Nanobody substitutions against a Flavobacteriaceae peptidase A2 domain-containing protein

The starting design is a nanobody that sits across a helix and neighboring loops of this Flavobacteriaceae protein. Its CDR1 lies between target loop E35–Y39, helix P58–L63 and loop E111–P115. CDR2 and nearby framework residues meet the target around K34–Y39, while CDR3 reaches over the helix toward target N85 and E107. Every structure and binding outcome here is computed rather than measured. Numbering is sequential along each chain, not an antibody scheme.

Target: MENKYNLGITYKGKIIPNGIPYLKVKIEGIKIPKELKFYENGIDAILDTGAVNSHFAPSFAKLIGVKPIRKEFGNYIVSGGVSENNVYNVDFNINGINNNFKEEFKELPYEFIFPIIFGNEFLIKCKSLNIDFTNKVYTLEL

Starting design: QVQLVESGGGLVQAGGSLRLSCAASGSIANNFYIGWYRQAPGKQRELVAAIVGGGKLNYADSVKGRFTLSRDNAKNTVYLQMNSLKPEDTAVYYCNVIRRGDYWGQGTQVTVSS

This is the structural model for those sequences.
Amino acid sequence: MENKYNLGITYKGKIIPNGIPYLKVKIEGIKIPKELKFYENGIDAILDTGAVNSHFAPSFAKLIGVKPIRKEFGNYIVSGGVSENNVYNVDFNINGINNNFKEEFKELPYEFIFPIIFGNEFLIKCKSLNIDFTNKVYTLEL
Amino acid sequence: QVQLVESGGGLVQAGGSLRLSCAASGSIANNFYIGWYRQAPGKQRELVAAIVGGGKLNYADSVKGRFTLSRDNAKNTVYLQMNSLKPEDTAVYYCNVIRRGDYWGQGTQVTVSS
Repeated sequence: MENKYNLGITYKGKIIPNGIPYLKVKIEGIKIPKELKFYENGIDAILDTGAVNSHFAPSFAKLIGVKPIRKEFGNYIVSGGVSENNVYNVDFNINGINNNFKEEFKELPYEFIFPIIFGNEFLIKCKSLNIDFTNKVYTLEL
Repeated sequence: QVQLVESGGGLVQAGGSLRLSCAASGSIANNFYIGWYRQAPGKQRELVAAIVGGGKLNYADSVKGRFTLSRDNAKNTVYLQMNSLKPEDTAVYYCNVIRRGDYWGQGTQVTVSS
């Protein structure tokens, strides 16, 4: 039995200049702090097929003040070893998709310029991801 | 962990300019958040300017158009150019890098005389 969203929604989005698909996300139950003012209408997130887990950048997680539900140990190549990472479970919406999502996000052990990474834990619940590098767009079937 | 050292503060007349520097002991190129804050006597520390998401510039309303935030990743340094200074800009200015830890410099005093 597959754990799919199965929404019948085709979402069309844009890739950033280096080829990465991105979205705008609103997290429920938080107030965007003044440090992140320009995210009031949507927090930048990327889709990353190279990531198993979905992630928050550590500074982003700290600034929005969400409480972790647990900690997990992980081994990350770029951090050079095992680290203990917060895990968060948040309700959110994706701008342009009429659905309430709830997913787990793992704190990265290193800083990253995007606040949110959607990994394969999210992507495998979708039907397909198609990236058109010529037209610099992507299609996500949910 | 990272160490931060602010410099460039001093005494300046109203209408003048100062350039603050924040030198980091390691790379800050991939940091989601790098900020400048200030604290005047008897007041809470307040946001002045921040670089967010690798290049988005966020300024407090009180400094927009007068202050410019920039960085030199090769030197691991962040700059705050402060123009048209006013007496109300008098404060200790701190740079801040947030990672898993929250890192602050020791601060640099800016005093604007009327």

Step 1 is Y33R+V52I+N58L. Binder Y33 rests on target E35 and L63, V52 touches target L36 and F38, and N58 hydrogen-bonds to the backbone of target K34 and E35. The variant is a poorer predicted binder and has no reliable pose. Burying a charge or losing those hydrogen bonds could be responsible, but the substitutions cannot be separated.

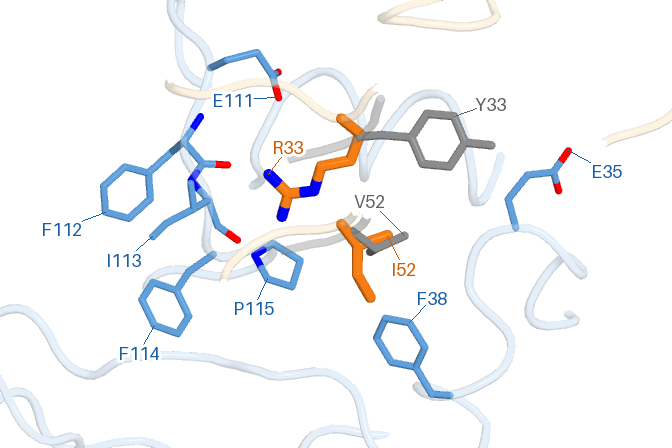
Y33R and V52I overlaid on the earlier pose near target E35, F38 and E111–P115, with old side chains gray, new ones orange and target residues blue. Dashes in these pictures mark polar contacts in a single prediction; a bond that most other predictions lack is treated as absent in the text.

Step 2, Y33N, replaces only the CDR1 ring lying against target E35 and L63. It is predicted to destabilize the complex, leaving the placement uncertain. A short polar amide probably cannot cover the leucine as a ring does.

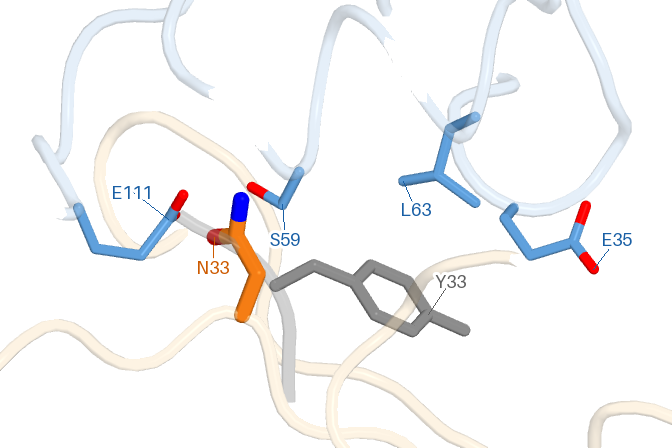
Y33N overlaid on the earlier pose, with target E35, S59, L63 and E111.

Step 3 is N58Q+I98N+R100F. Binder N58 bonds to the target's K34–E35 backbone, I98 lies on target S59, K62 and L63, and R100 forms a salt bridge with target E107. The combination underperforms in silico, with no dependable pose. Phenylalanine cannot keep the salt bridge, though any of the three may contribute.

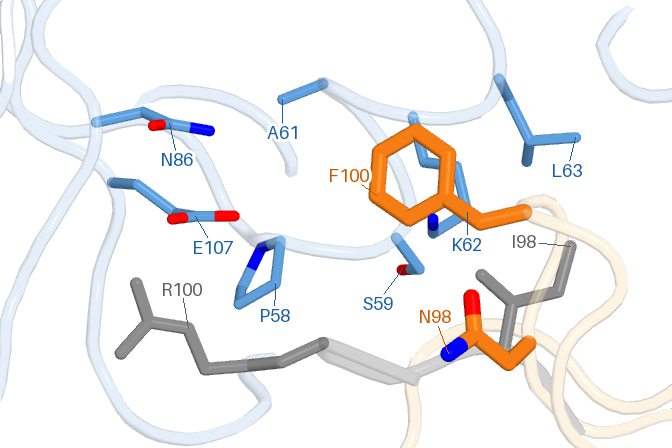
R100F and I98N overlaid on the earlier pose, near target P58, K62, L63 and E107.

Step 4, N31S, shortens a CDR1 side chain that leans on target E111. The modelled interaction gets weaker and the pose becomes doubtful. Serine may offer too little surface to the glutamate.

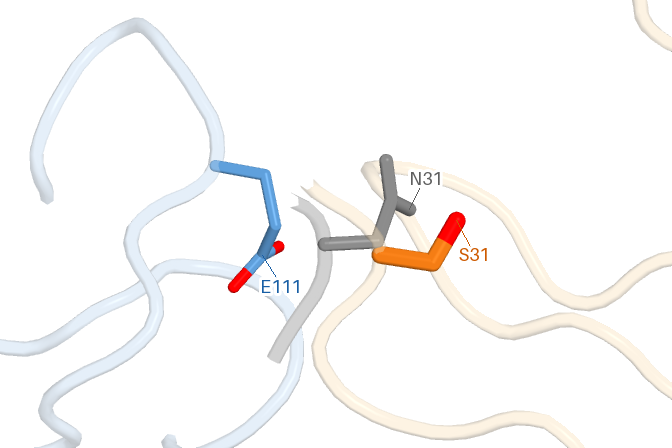
N31S beside target E111.

Step 5, V52I, enlarges the CDR2 valine touching target L36 and F38. Predicted binding is essentially unchanged, and the starting design remains the running best. Isoleucine keeps target L36 and trades F38 for Y39, apparently an even exchange. This suggests that the loss in step 1 involved the other substitutions.

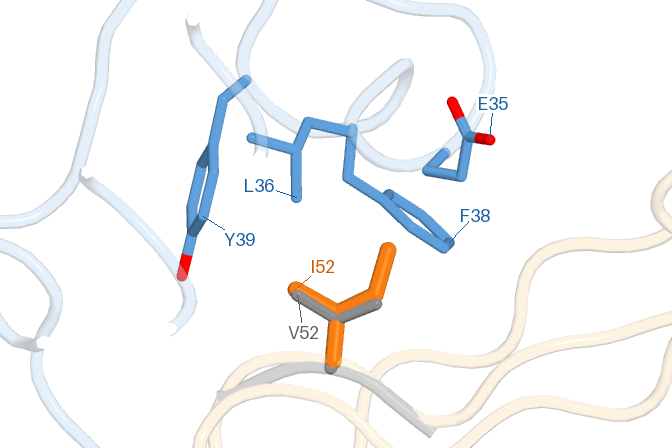
V52I among target E35, L36, F38 and Y39.

Step 6 is G54P, at a CDR2 glycine that only grazes target I113. It is predicted to stabilize the complex and becomes the running best. Proline settles against target I113 and F114, and binder N30 gains backbone hydrogen bonding with target I113. Added nonpolar surface and a stiffer turn are both plausible reasons.

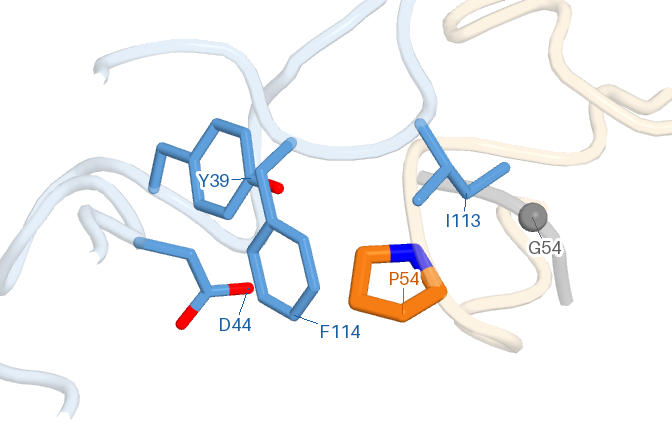
G54P with target Y39, D44, I113 and F114.

Step 7, Y59H, changes a binder residue whose link to target K37 is a backbone hydrogen bond. The prediction hardly moves, and the substitution is not kept. The bond survives, as expected when the binder's side chain takes no part. Binder K64 no longer sits near the like-charged target K37, without evident benefit.

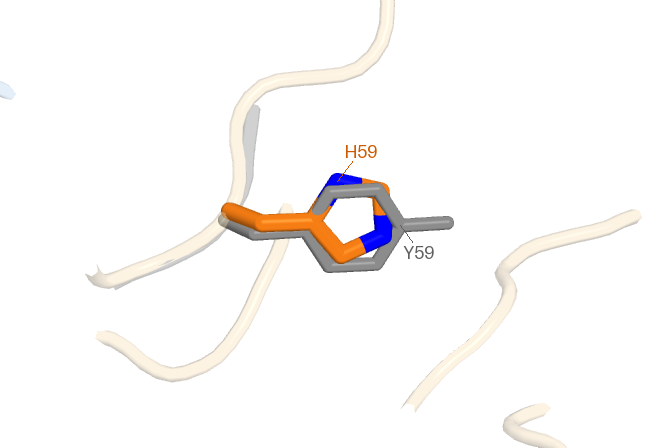
Y59H, with no target residue near enough to be drawn.

Step 8 is R100S. This CDR3 arginine lies along target P58 and P109, hydrogen-bonds to target N85 and the E84 and L108 backbone, and pairs with target E107. The result is a predicted loss, without a trustworthy pose. Serine lacks the reach and charge that those contacts likely require.

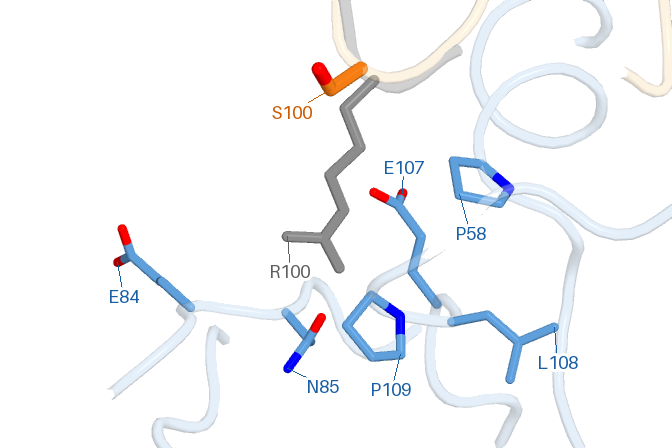
R100S with target P58, E84, N85 and E107–P109.

Step 9 is G53D+P54V+I98L. Binder G53 skims target Y39 and I113, P54 rests on target I113 and F114, and I98 sits on the target helix. The modelled interaction gets much weaker, and no clear pose emerges. An aspartate near hydrophobic residues and target D44 is one suspect, but it is not tested alone.

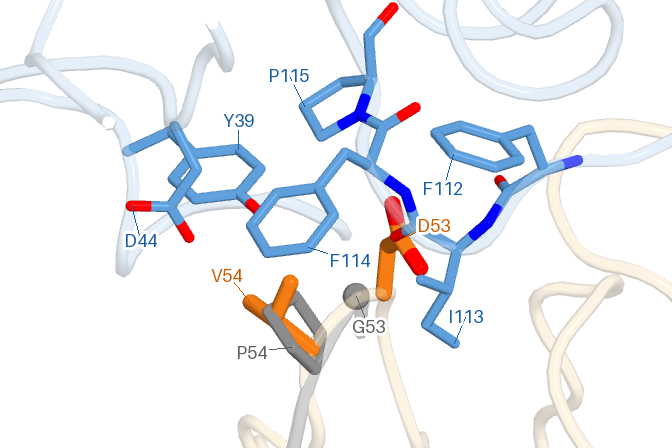
P54V and G53D overlaid on the earlier pose, near target Y39, D44 and F112–P115.

Step 10, N31G, removes the binder side chain that meets target E111. The variant is a far poorer predicted binder, with an unresolved placement. Glycine offers no side-chain contact and may also loosen CDR1.

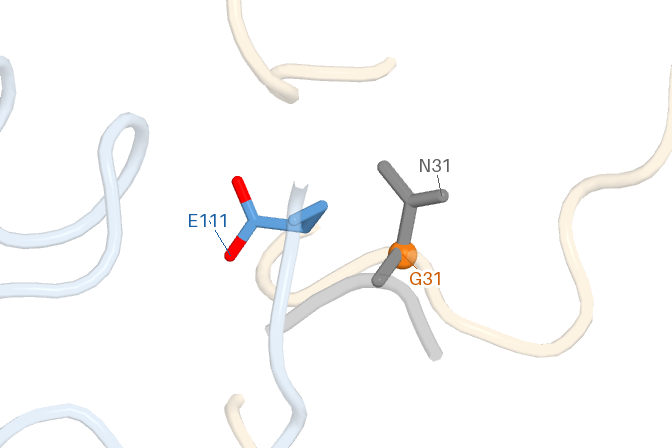
N31G next to target E111.

Step 11 is I98P, where CDR3 meets target S59, K62 and L63. It outperforms in silico and is carried forward with P54. Proline keeps target K62 and L63, and binder F32 gains a backbone-to-backbone hydrogen bond with target F112. Elsewhere, binder V52, R99 and R100 leave target L36, E111 and P58 respectively, and R100 nears the like-charged target K71. A constrained CDR3 may seat CDR1 better, although the contacts alone do not explain the gain.

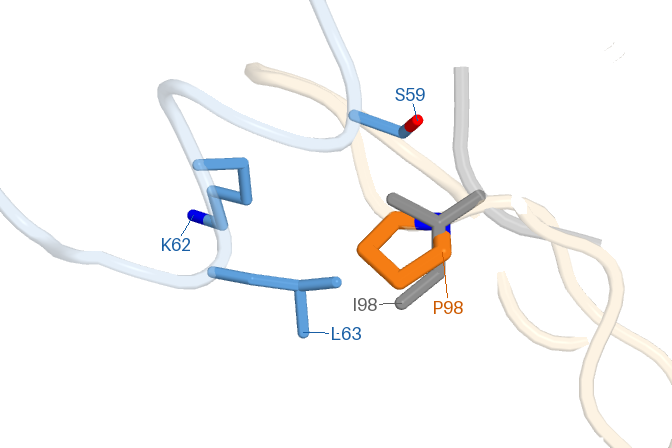
I98P against target S59, K62 and L63.

Step 12 is N30M+N31H+P98L. Binder N30 pairs its backbone with target F112 and I113, N31 touches target E111, and P98 rests on target K62 and L63. A large predicted loss follows, with no credible pose. Giving up the proline or disturbing the CDR1 backbone could each account for it.

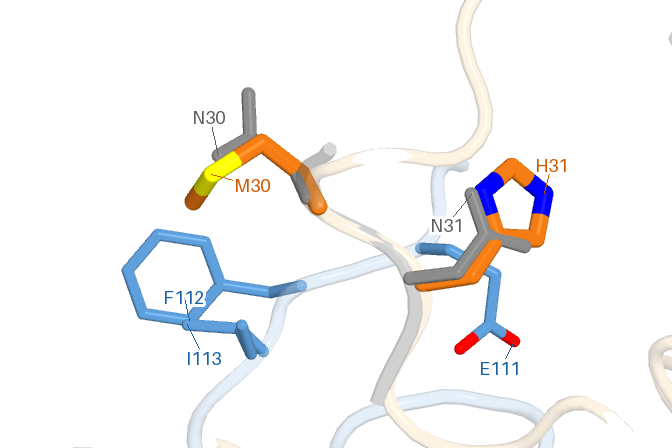
N30M and N31H beside target E111, F112 and I113.

Step 13, F32S, replaces the CDR1 ring surrounded by target L36, Y39, F60, I113 and P115. It is predicted to destabilize the complex severely, and the binder finds no definite position. Serine would leave this hydrophobic pocket largely empty.

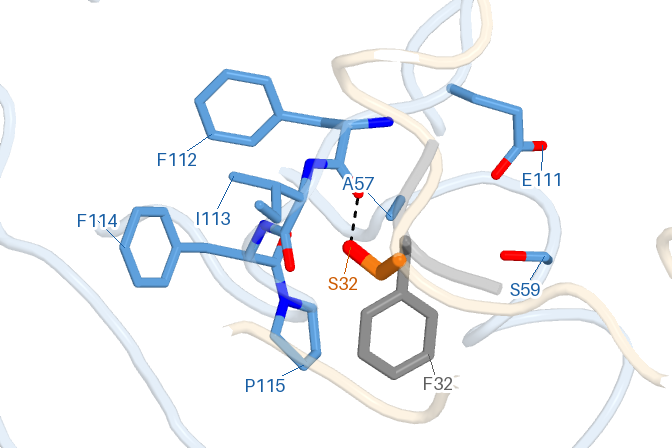
F32S with target A57, S59 and E111–P115.

Step 14 is Y33E, again at the binder ring on target E35 and L63. It underperforms badly in silico and yields no convincing pose. Beyond losing the ring, it likely puts a negative charge beside target E35 and against a nonpolar leucine.

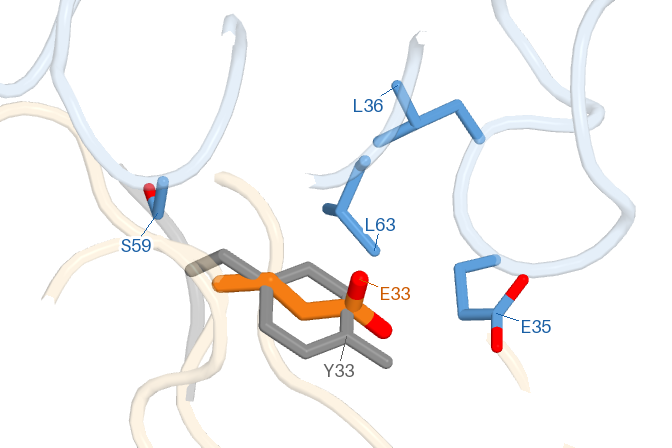
Y33E overlaid on the earlier pose, with target E35, L36, S59 and L63.

Step 15, F32Y, adds a hydroxyl to the binder ring in the pocket lined by target L36, Y39, F60, I113 and P115. The modelled interaction gets weaker. Tyrosine stays in the pocket and gains target L63 and a backbone hydrogen bond involving target S59, but loses target I113 and the backbone pairing with target F112. Binder N58 also loses target K37. Accommodating the hydroxyl seems to shift CDR1 away from a better seat.

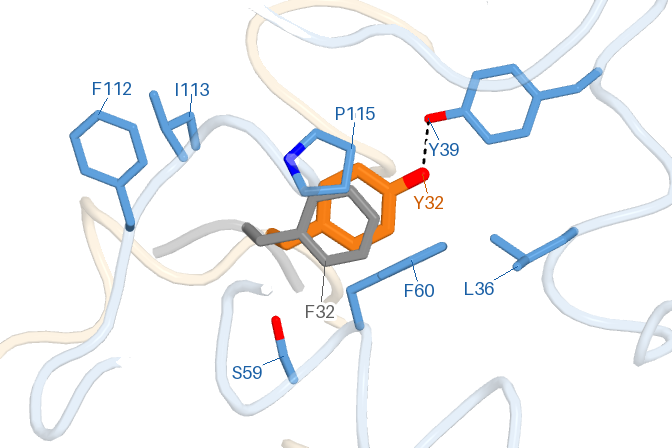
F32Y among target L36, Y39, S59, F60, F112, I113 and P115.

Step 16, N31Y, puts a ring where the binder's asparagine touches target E111. This is a predicted gain and joins the running best. The partner is still target E111, so the benefit may come from covering the same side chain more broadly.

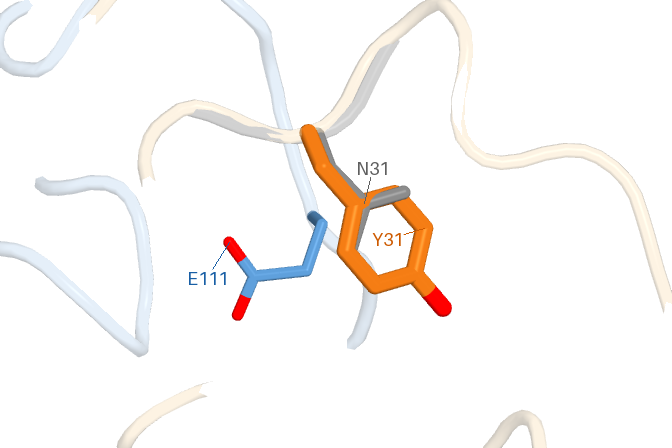
N31Y alongside target E111.

Step 17, Y31S, swaps that binder ring on target E111 for a small side chain. The variant is a poorer predicted binder, so tyrosine stays. Serine still touches target E111, which suggests that the extent of contact matters, consistent with steps 4 and 10.

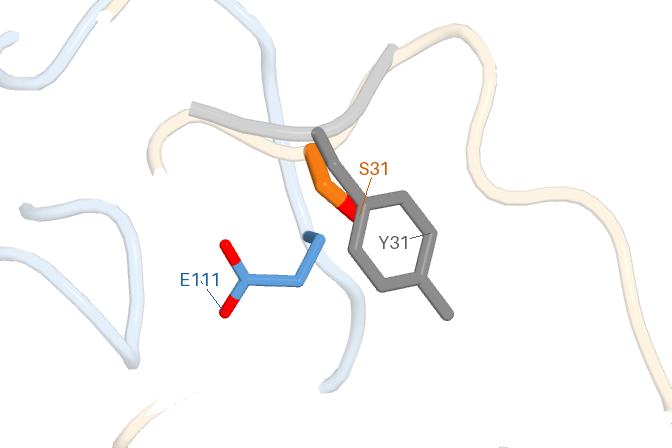
Y31S near target E111.

Step 18 is Y33F+P54V+N58Y. Binder Y33 lies on target E35 and L63, and P54 on target I113. Binder N58 hydrogen-bonds to target K37 and the K34–E35 backbone and touches target F38. The set outperforms in silico and becomes the running best. F33 adds target L36, V54 keeps target I113, and Y58 lies across target K34, E35 and F38 without the old hydrogen bonds. Binder V52 moves from target Y39 to F38, and binder Y37 loses its hydrogen bond to target E35. Broader packing may outweigh the lost polar contacts, but no single substitution can be credited.

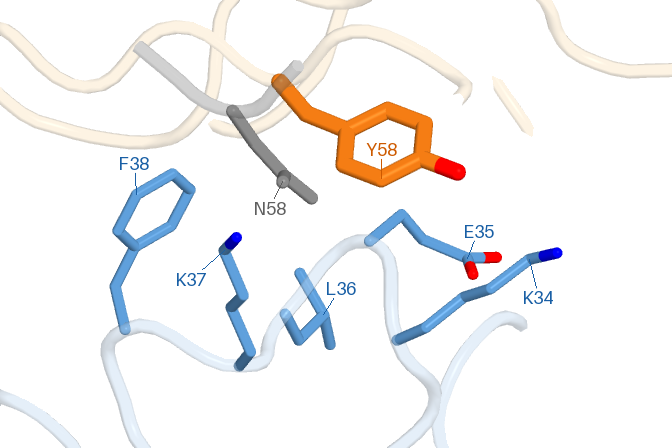
N58Y with target K34, E35, L36, K37 and F38.

The best design overall carries N31Y+Y33F+G54V+N58Y+I98P. It is a far better predicted binder than the starting design, and its interface is modelled with confidence.

Final design: QVQLVESGGGLVQAGGSLRLSCAASGSIANYFFIGWYRQAPGKQRELVAAIVGVGKLYYADSVKGRFTLSRDNAKNTVYLQMNSLKPEDTAVYYCNVPRRGDYWGQGTQVTVSS

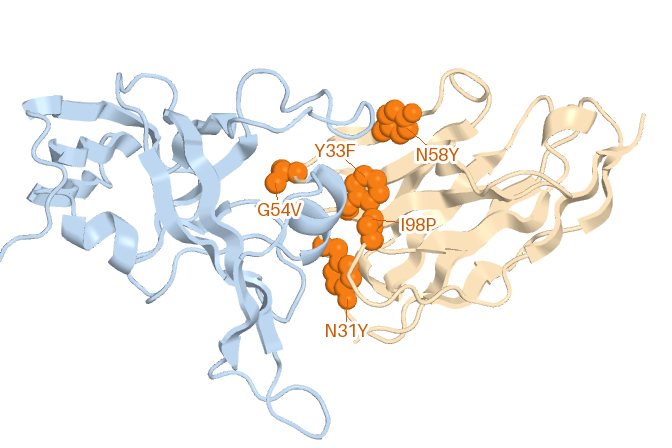
The whole final complex, with the target pale blue, the binder pale orange and side chains that differ from the start as orange spheres.

The predictions favor an interface built on an aromatic CDR1. Binder position 32 does best with phenylalanine in the pocket of target L36, Y39, F60, I113 and P115, while the backbone at binder 30 and 32 pairs with target F112 and I113. Binder 31 prefers tyrosine over target E111, and binder 33 an aromatic ring over target E35 and L63.

Around this core, the models favor a compact nonpolar residue at binder 54 against target I113 and proline at binder 98 on the target helix. Tyrosine at binder 58 suits target K34–F38, though the evidence comes only from a combination. Arginine at binder 100 is worth keeping on the earlier evidence, although it is not among the final contacts. The predictions argue against serine or glycine at binder 31, serine or tyrosine at 32, and asparagine or glutamate at 33.